# An antibody Fv against a bacterial carboxymuconolactone decarboxylase-like protein

The starting design was an antibody Fv modelled against a largely helical face of a bacterial carboxymuconolactone decarboxylase-like domain-containing protein.

Target sequence: MPRVSYVHGCAKNNLINKLFGFVWSEGVIPDKTRSLITIAILASLKASQELKGHVRGALRNGCTVEEIQDVLLHCTVYCGAPAGLEAFRAANEVIQTWLASENDA

Starting design: VH: QVQLVQSGAEVKKPGSSVKVSCKASGYSITFYFMHWVRQAPGQGLEWIGWIYPGTGVTEYNEKFKGKATITADESTNTAYMELSSLRSEDTAVYYCARALGSLGFDYWGQGTLVTVSS VL: DIQMTQSPSTLSASVGDRVTITCRSSQSLLSKYGDNYLEWYQQKPGKAPKLLIYKASKLESGVPARFSGSGSGTEFTLTISSLQPDDFATYYCFQSYSPRGTFGQGTKVEVK

This is the structural model for those sequences.
């Protein structure tokens, strides 16, 4: 049962280092995946201004425009159309800016 | 348009303290790390520490534990760094800089010169 | 803590030169998902630093294409393919692998 090995790993790190290890380099899921999860959380909270920053962060982490849009579509189904549409509007603003900057590079 | 505006230059006597502010506009500080970085005259960049204002969690360079205290006030969208027991070697420009995780410091404050002299 | 060492400390170059700056870390900056948590910054006198490269090789928005980053693990390189007058500055690497980040000591690129 691998549960004991996981618990020992957790016990070796203080709580703060373990929490921020998951954000930086010690996390079990990729940075891309964390970015998409964060976008979904912010969309569900209707936190549109914060969502904009994290959409840019997701693109910088290597998420595609299509992946971000698919997550927001998922949120529209599971969080309701008002939250999903608001999230799409905020995200599209950032995506358009991002695509314009890629063409200028 | 993200902007970080720091408080003005300070001239301090040895043994005193200083509190530098970093006011953010164009985004909420809640979900971004705010870092503090110093640069003594003619020297390189030295990382001091960060705060994650959403949780209040901080981390410090060991050299600055007991010297620097980093705080944030979400209601004013402002981060602070306080330096205690100032000495002449604390003379430096102090910068605030934001980061989303490990994606680099994409925005910096203009810097605050702190001069410690008799 | 992770130590970061840059070389050279000072570099004299002419406009049009290819410039290469190296940064070495005391331990690997490579995550198990293939990300290297290494950044490059440019600083001109009297100004705040400016982000050039993040995750070792990703170019920040608005940074000229003549800048590129490479390397993995413990050795990283910043390259300026054809030095321009605007590129005379000091360059720093920074590791964000650890919650306690570390700057390299800097590399000053100055006119020959």
């Amino acid at each position: 049962m691998p549960r004991v090995s996981y618990v020992h790993g957790c016990a070796k790190n203080n709580l703060i280092n373990k929490l921020f290890g998951f954000v930086w380099s010690e996390g079990v899921i990729p940075d891309k995946t964390r970015s998409l999860i964060t976008i979904a959380i912010l969309a569900s909270l209707k936190a549109s201004q914060e969502l904009k920053g994290h959409v840019r962060g997701a693109l910088r982490n290597g998420c595609t425009v299509e992946e971000i849009q698919d997550v927001l579509l998922h949120c529209t189904v599971y969080c309701g159309a008002p939250a999903g549409l608001e999230a799409f509007r905020a995200a599209n603003e950032v995506i358009q800016t991002w695509l314009a900057s890629e063409n200028d590079a | 348009q993200v902007q970080l505006v720091q408080s003005g230059a300070e001239v301090k006597k040895p043994g005193s303290s200083v509190k530098v502010s970093c006011k953010a506009s164009g985004y909420s500080i809640t979900f971004y790390f705010m870092h503090w970085v110093r640069q003594a005259p003619g020297q390189g960049l030295e990382w001091i520490g960060w705060i994650y204002p959403g949780t209040g969690v901080t981390e410090y360079n060991e050299k600055f534990k007991g010297k620097a205290t980093i705080t944030a006030d979400e209601s004013t969208n402002t981060a602070y760094m306080e330096l205690s027991s100032l000495r002449s070697e604390d003379t430096a420009v102090y910068y605030c800089a934001r980061a989303l995780g490990s994606l680099g410091f994409d925005y910096w404050g203009q810097g605050t010169l702190v001069t410690v002299s008799s | 803590d992770i130590q970061m060492t840059q070389s050279p400390s000072t570099l004299s170059a002419s406009v049009g030169d290819r410039v290469t700056i190296t940064c070495r870390s005391s331990q690997s900056l490579l995550s198990k998902y293939g990300d290297n948590y290494l950044e490059w910054y440019q600083q001109k006198p009297g100004k705040a630093p400016k982000l050039l490269i993040y995750k070792a090789s990703k170019l920040e928005s608005g940074v000229p294409a003549r800048f590129s980053g490479s390397g993995s693990g413990t050795e990283f390189t910043l390259t300026i393919s054809s030095l321009q007058p605007d590129d005379f500055a000091t360059y720093y690497c920074f590791q964000s692998y650890s919650p306690r980040g570390t700057f390299g000591q800097g590399t000053k690129v100055e006119v020959k």

Residues are numbered sequentially along each chain, and those not marked heavy or light belong to the target. Heavy Phe33 and Trp50 lay against Phe20 and Trp24, while heavy Leu103 in CDR-H3 rested on Gly57, Arg60 and Asn61. Light CDR-L1 covered the loop from Val28 to Pro30, and salt bridges reached Asp31, Arg56 and Arg60.

Each candidate was made from the best design so far, the baseline, and compared with it. All structures and binding effects here were computed, and only experiment could confirm them.

## Heavy L100I + light K32R + light Y33F

Heavy Leu100 touched His54, and light Lys32 grazed Gly27 and Val28. Light Tyr33 covered Val28 to Pro30 and hydrogen-bonded to the Val28 backbone.

It would seem that these swaps raised predicted affinity, and all were carried forward. Heavy Ile100 met Gly53, light Arg32 lay on Val28 despite nearby Arg3, and light Phe33 covered the loop without the hydrogen bond. Heavy Phe31 and Tyr32 gained hydrogen bonds to His54 and Glu50, which may have outweighed a lost salt bridge between heavy Asp106 and Arg56.

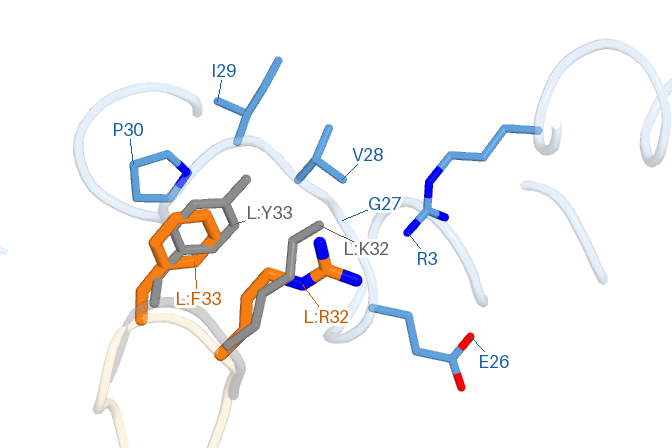
Light Y33F and K32R beside Arg3 and Glu26 to Pro30, with old side chains gray, new ones orange and target residues blue. Each close-up shows one of several predicted models, with close polar atoms joined by dashes; the text goes by what most predictions agree on, which may be fewer bonds.

## Heavy I100H + light Y37W + light E60Y

Heavy Ile100 touched Gly53, light Tyr37 hydrogen-bonded to Asp31, and light Glu60 paired with Arg56 and Arg60.

Against the baseline, this candidate was a large predicted regression. No reliable binding pose emerged. Removing both a hydroxyl and a carboxylate from charged partners, while adding bulk, was a plausible cause.

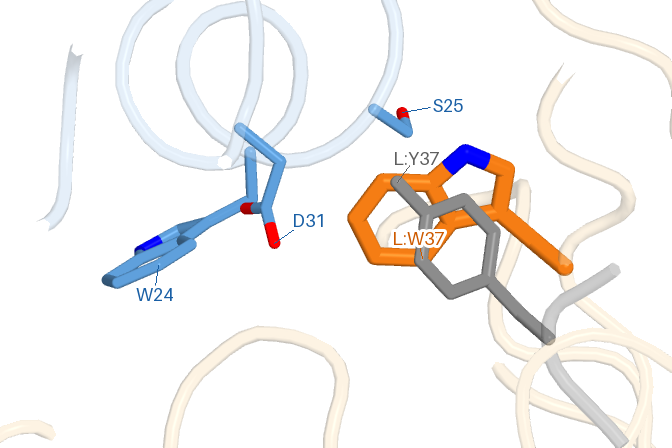
Light Y37W near Trp24, Ser25 and Asp31.

## Heavy F31V + heavy Y32N + light F33V

Heavy Phe31 touched Leu42, Leu45 and Glu50, heavy Tyr32 lay along Glu50, Gly53 and His54, and light Phe33 covered Val28 to Pro30.

These swaps yielded a far looser predicted binder, which could not be placed with confidence. The smaller side chains probably could not cover the surfaces that the rings had.

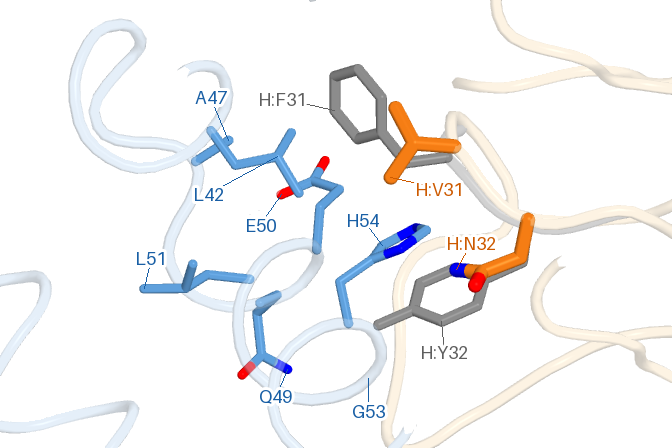
Heavy F31V and Y32N near Leu42, Glu50, Gly53 and His54.

## Heavy L103F + light R32K

Heavy Leu103 fitted against Gly57, Arg60 and Asn61, its backbone hydrogen-bonding to Arg60. Light Arg32 touched Val28.

This pair appeared to leave predicted affinity far lower, with no dependable pose. A glycine leaves a shallow hollow on a helix, and this one may have suited leucine better than a rigid ring.

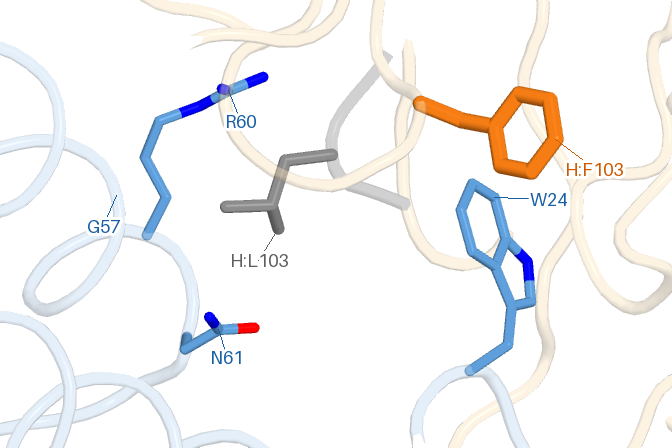
Heavy L103F, laid onto the earlier design's pose, near Gly57, Arg60 and Asn61.

## Heavy Y52F + light F33H

Heavy Tyr52 had no persistent contact in the baseline, and light Phe33 made only nonpolar contact with Val28 to Pro30.

The result was a predicted improvement, and it became the baseline. Heavy Phe52 settled against Phe20. Light His33 still covered Ile29 and Pro30 while hydrogen-bonding to the Gly27 and Val28 backbone, so a polar ring seemed well matched to this loop. Either swap could have supplied the gain.

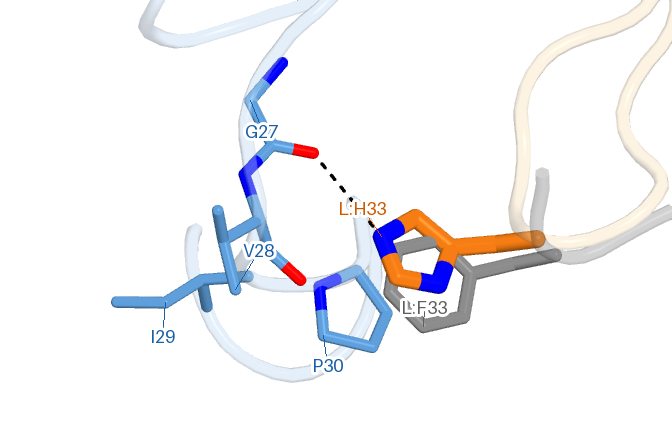
Light F33H against Gly27, Val28, Ile29 and Pro30.

## Light Y37F + light Y54W

Light Tyr37 touched Ser25 and hydrogen-bonded to Asp31. Light Tyr54, a framework residue, lay against Arg60.

Together the swaps gave a much weaker predicted binder, whose position was uncertain. Like the earlier tryptophan, phenylalanine at light 37 lacked the hydroxyl that served Asp31, though crowding at light 54 may also have mattered.

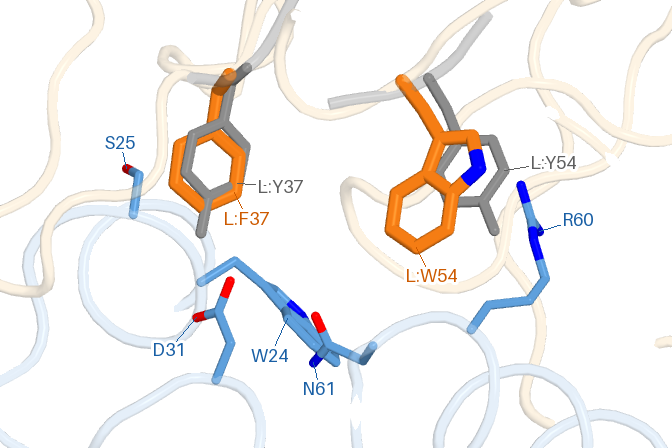
Light Y37F and Y54W near Ser25, Asp31, Arg60 and Asn61.

## Heavy S28D + heavy F52V

Heavy Ser28 hydrogen-bonded to Glu50, and heavy Phe52 touched Phe20.

Predicted affinity fell steeply. Heavy Asp28 put a negative charge beside Glu50, while heavy Val52 and its neighbour heavy Val57 lost hold of Phe20. Repulsion and lost hydrophobic contact probably both contributed.

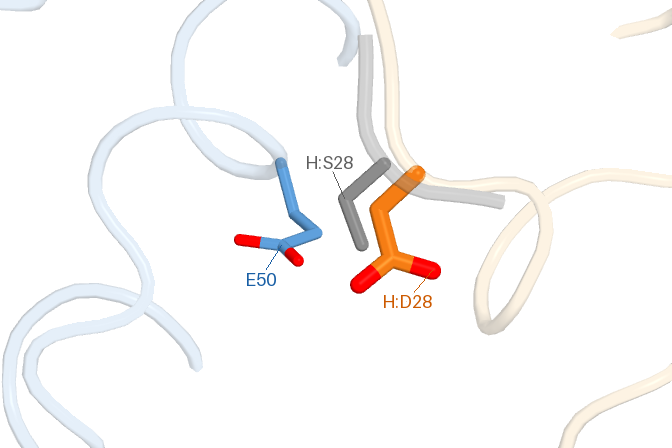
Heavy S28D beside Glu50.

## Heavy F33Y + light D35H

Heavy Phe33 rested on Phe20, and light Asp35 sat near the like-charged Asp31.

This candidate was a predicted step down from the baseline. Heavy Tyr33 still met Phe20, and light His35 only brushed Asp31. The contacts did not explain the decline, since a likely repulsion had been removed.

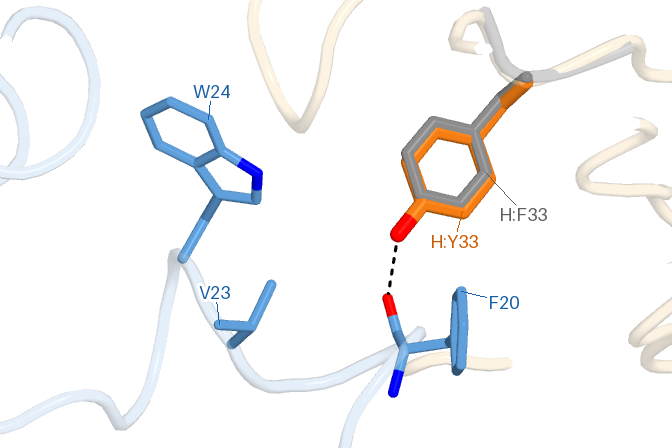
Heavy F33Y near Phe20, Val23 and Trp24.

## Heavy T55H + light H33I

Heavy Thr55 skimmed Phe20, while light His33 hydrogen-bonded to the Gly27 and Val28 backbone.

The swaps produced a far looser binder in the model, with no convincing pose. Isoleucine, like valine before it, offered the loop neither a flat ring nor a polar side chain, although the heavy swap could have shared the blame.

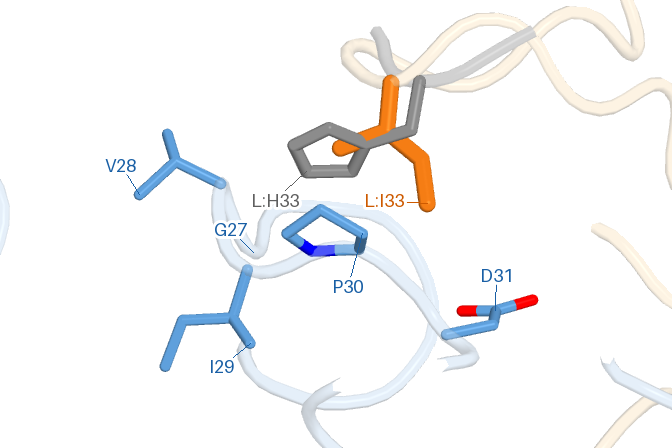
Light H33I beside the stretch from Gly27 to Asp31.

## Heavy L103F + light H33Y

Heavy Leu103 occupied the Gly57 hollow, and light His33 held the loop from Gly27 to Pro30.

It would seem that this pair left predicted affinity far lower, and the pose was unresolved. Tyrosine at light 33 had been accommodated in the starting design, so suspicion fell mainly on phenylalanine at heavy 103.

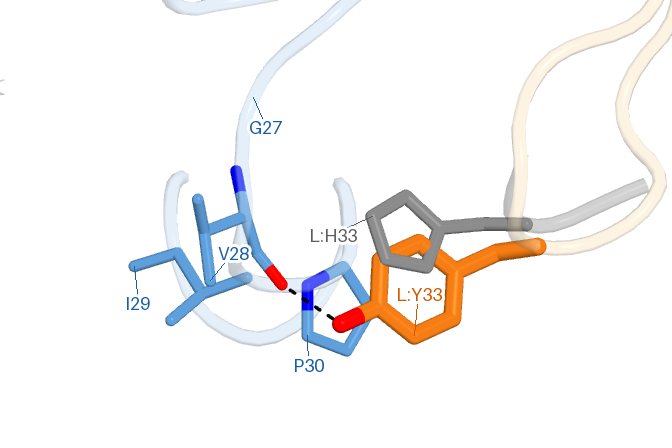
Light H33Y near Gly27, Val28, Ile29 and Pro30.

## Heavy L103K + light S98I

Heavy Leu103 touched Gly57, Arg60 and Asn61, whereas light Ser98 had no lasting partner.

Compared with the baseline, this was a predicted regression. Heavy Lys103 gave up those contacts and merely grazed Trp24, heavy Ile100 left Gly53, and light Ile98 found no partner. A positive charge was probably unwelcome beside Arg60.

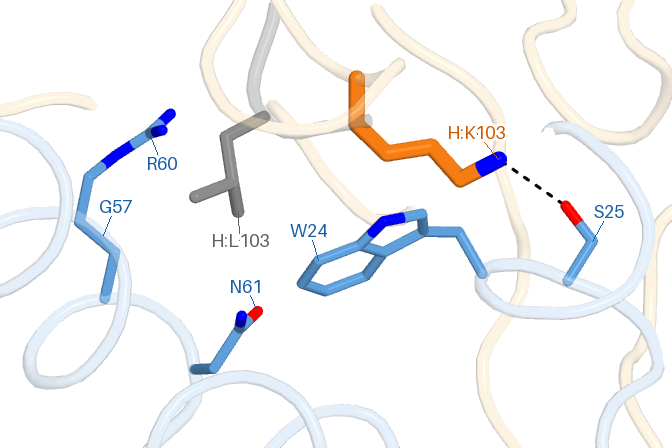
Heavy L103K near Trp24, Gly57, Arg60 and Asn61.

## Heavy L103Y + light Y54N

Heavy Leu103 and light Tyr54 both lay against Arg60.

Swapping them yielded a far weaker predicted binder that could not be reliably positioned. A ring at heavy 103 again looked too bulky, and asparagine would have covered less of the arginine than tyrosine did.

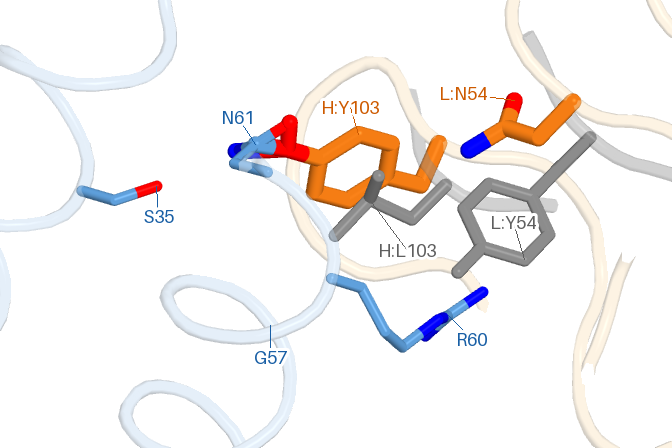
Heavy L103Y and light Y54N near Gly57, Arg60 and Asn61.

## Heavy T58S + light R32K + light H33Y

Heavy Thr58 brushed Asn17, light Arg32 touched Val28, and light His33 hydrogen-bonded to the Gly27 and Val28 backbone.

These swaps appeared to lower predicted affinity. Heavy Ser58 made no stable contact, and light Lys32 still touched Val28. Light Tyr33 bonded to Val28 but not Gly27, a possible source of the loss. Because the pose survived both light swaps, heavy L103F looked more responsible for the earlier collapses in which it had accompanied them.

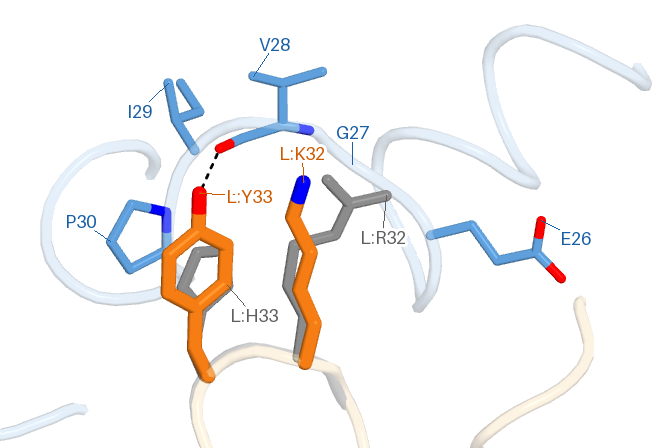
Light H33Y and R32K along Glu26 to Pro30.

## Heavy F31Y + heavy G101A + light S98Y

Heavy Phe31 touched Leu42 and Glu50, heavy Gly101 scarcely reached Trp24, and light Ser98 had no regular contact.

This candidate was a predicted advance and replaced the baseline. Heavy Tyr31 kept the old contacts, heavy Ala101 pressed against Trp24, and the backbone of light Tyr98 hydrogen-bonded to Ser25 in place of light Tyr97. Heavy Ile100 shifted from Gly53 to His54. The alanine methyl may have filled a small gap, but its effect was not isolated.

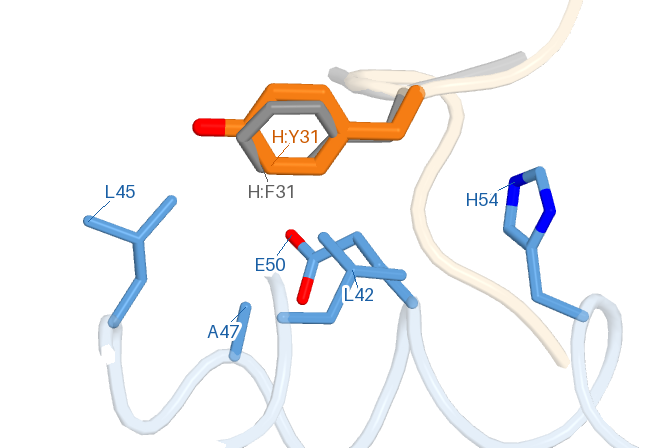
Heavy F31Y near Leu42, Leu45, Glu50 and His54.

## Heavy Y31V + heavy F33L + heavy L103M

Heavy Tyr31 touched Leu42 and Glu50, heavy Phe33 spanned Phe20 and Trp24, and heavy Leu103 sat over Gly57.

The swaps made a much looser predicted binder. Heavy Val31 lost Leu42, heavy Leu33 lost Trp24, and heavy Tyr32 let go of Glu50. Heavy Met103 kept leucine's contacts, so the missing CDR-H1 rings were the likelier cause.

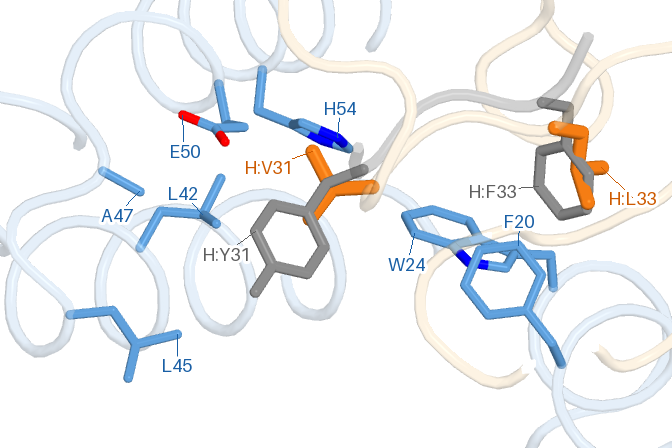
Heavy Y31V and F33L near Phe20, Trp24, Leu42, Glu50 and His54.

## Heavy S28L + heavy D106E

Heavy Ser28 hydrogen-bonded to Glu50, and heavy Asp106 lay at the edge of contact with Arg56 and Arg60.

It would seem that this pair raised predicted affinity, and both swaps were kept. Heavy Leu28 traded the hydrogen bond for packing against Gln49 and Glu50. Heavy Glu106 formed salt bridges with both arginines, probably because its extra methylene brought the charge within reach.

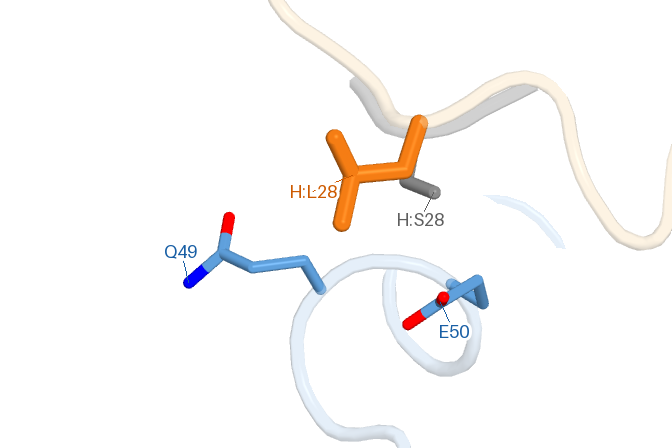
Heavy S28L against Gln49 and Glu50.

## The resulting design

That last candidate was the best overall, predicted to bind far better than the start, with a moderately confident interface. It carried heavy S28L + F31Y + Y52F + L100I + G101A + D106E and light K32R + Y33H + S98Y.

Final design: VH: QVQLVQSGAEVKKPGSSVKVSCKASGYLITYYFMHWVRQAPGQGLEWIGWIFPGTGVTEYNEKFKGKATITADESTNTAYMELSSLRSEDTAVYYCARAIASLGFEYWGQGTLVTVSS VL: DIQMTQSPSTLSASVGDRVTITCRSSQSLLSRHGDNYLEWYQQKPGKAPKLLIYKASKLESGVPARFSGSGSGTEFTLTISSLQPDDFATYYCFQSYYPRGTFGQGTKVEVK

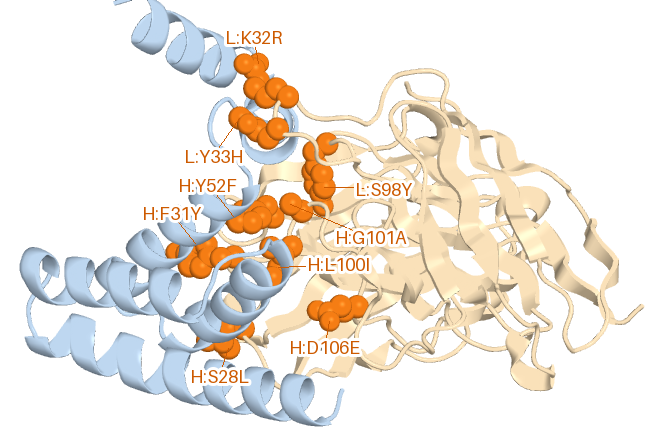
The whole final complex, with the target pale blue, the binder pale orange and side chains that differ from the start as orange spheres.

## What the target wants from a binder

Because swaps always came in groups, the preferences at single positions remained inferences. The predictions favored aromatic rings at heavy 31 and 32, along Leu42 and Glu50 to His54, and phenylalanines at heavy 33 and 52 against Phe20, with alanine at heavy 101 touching Trp24. The hollow at Gly57 suited a nonpolar, non-aromatic side chain at heavy 103, with leucine the best supported.

At the polar sites, they favored histidine at light 33 for the Gly27 and Val28 backbone, and tyrosine at light 37 for Asp31. Around Arg56 and Arg60, they favored glutamates at heavy 106 and light 60, together with tyrosine at light 54.

They disfavored rings or a positive charge at heavy 103, an acid at heavy 28 beside Glu50, and loss of the hydroxyl at light 37. Every candidate that traded a contacting ring for a small or aliphatic side chain was predicted to bind far less well.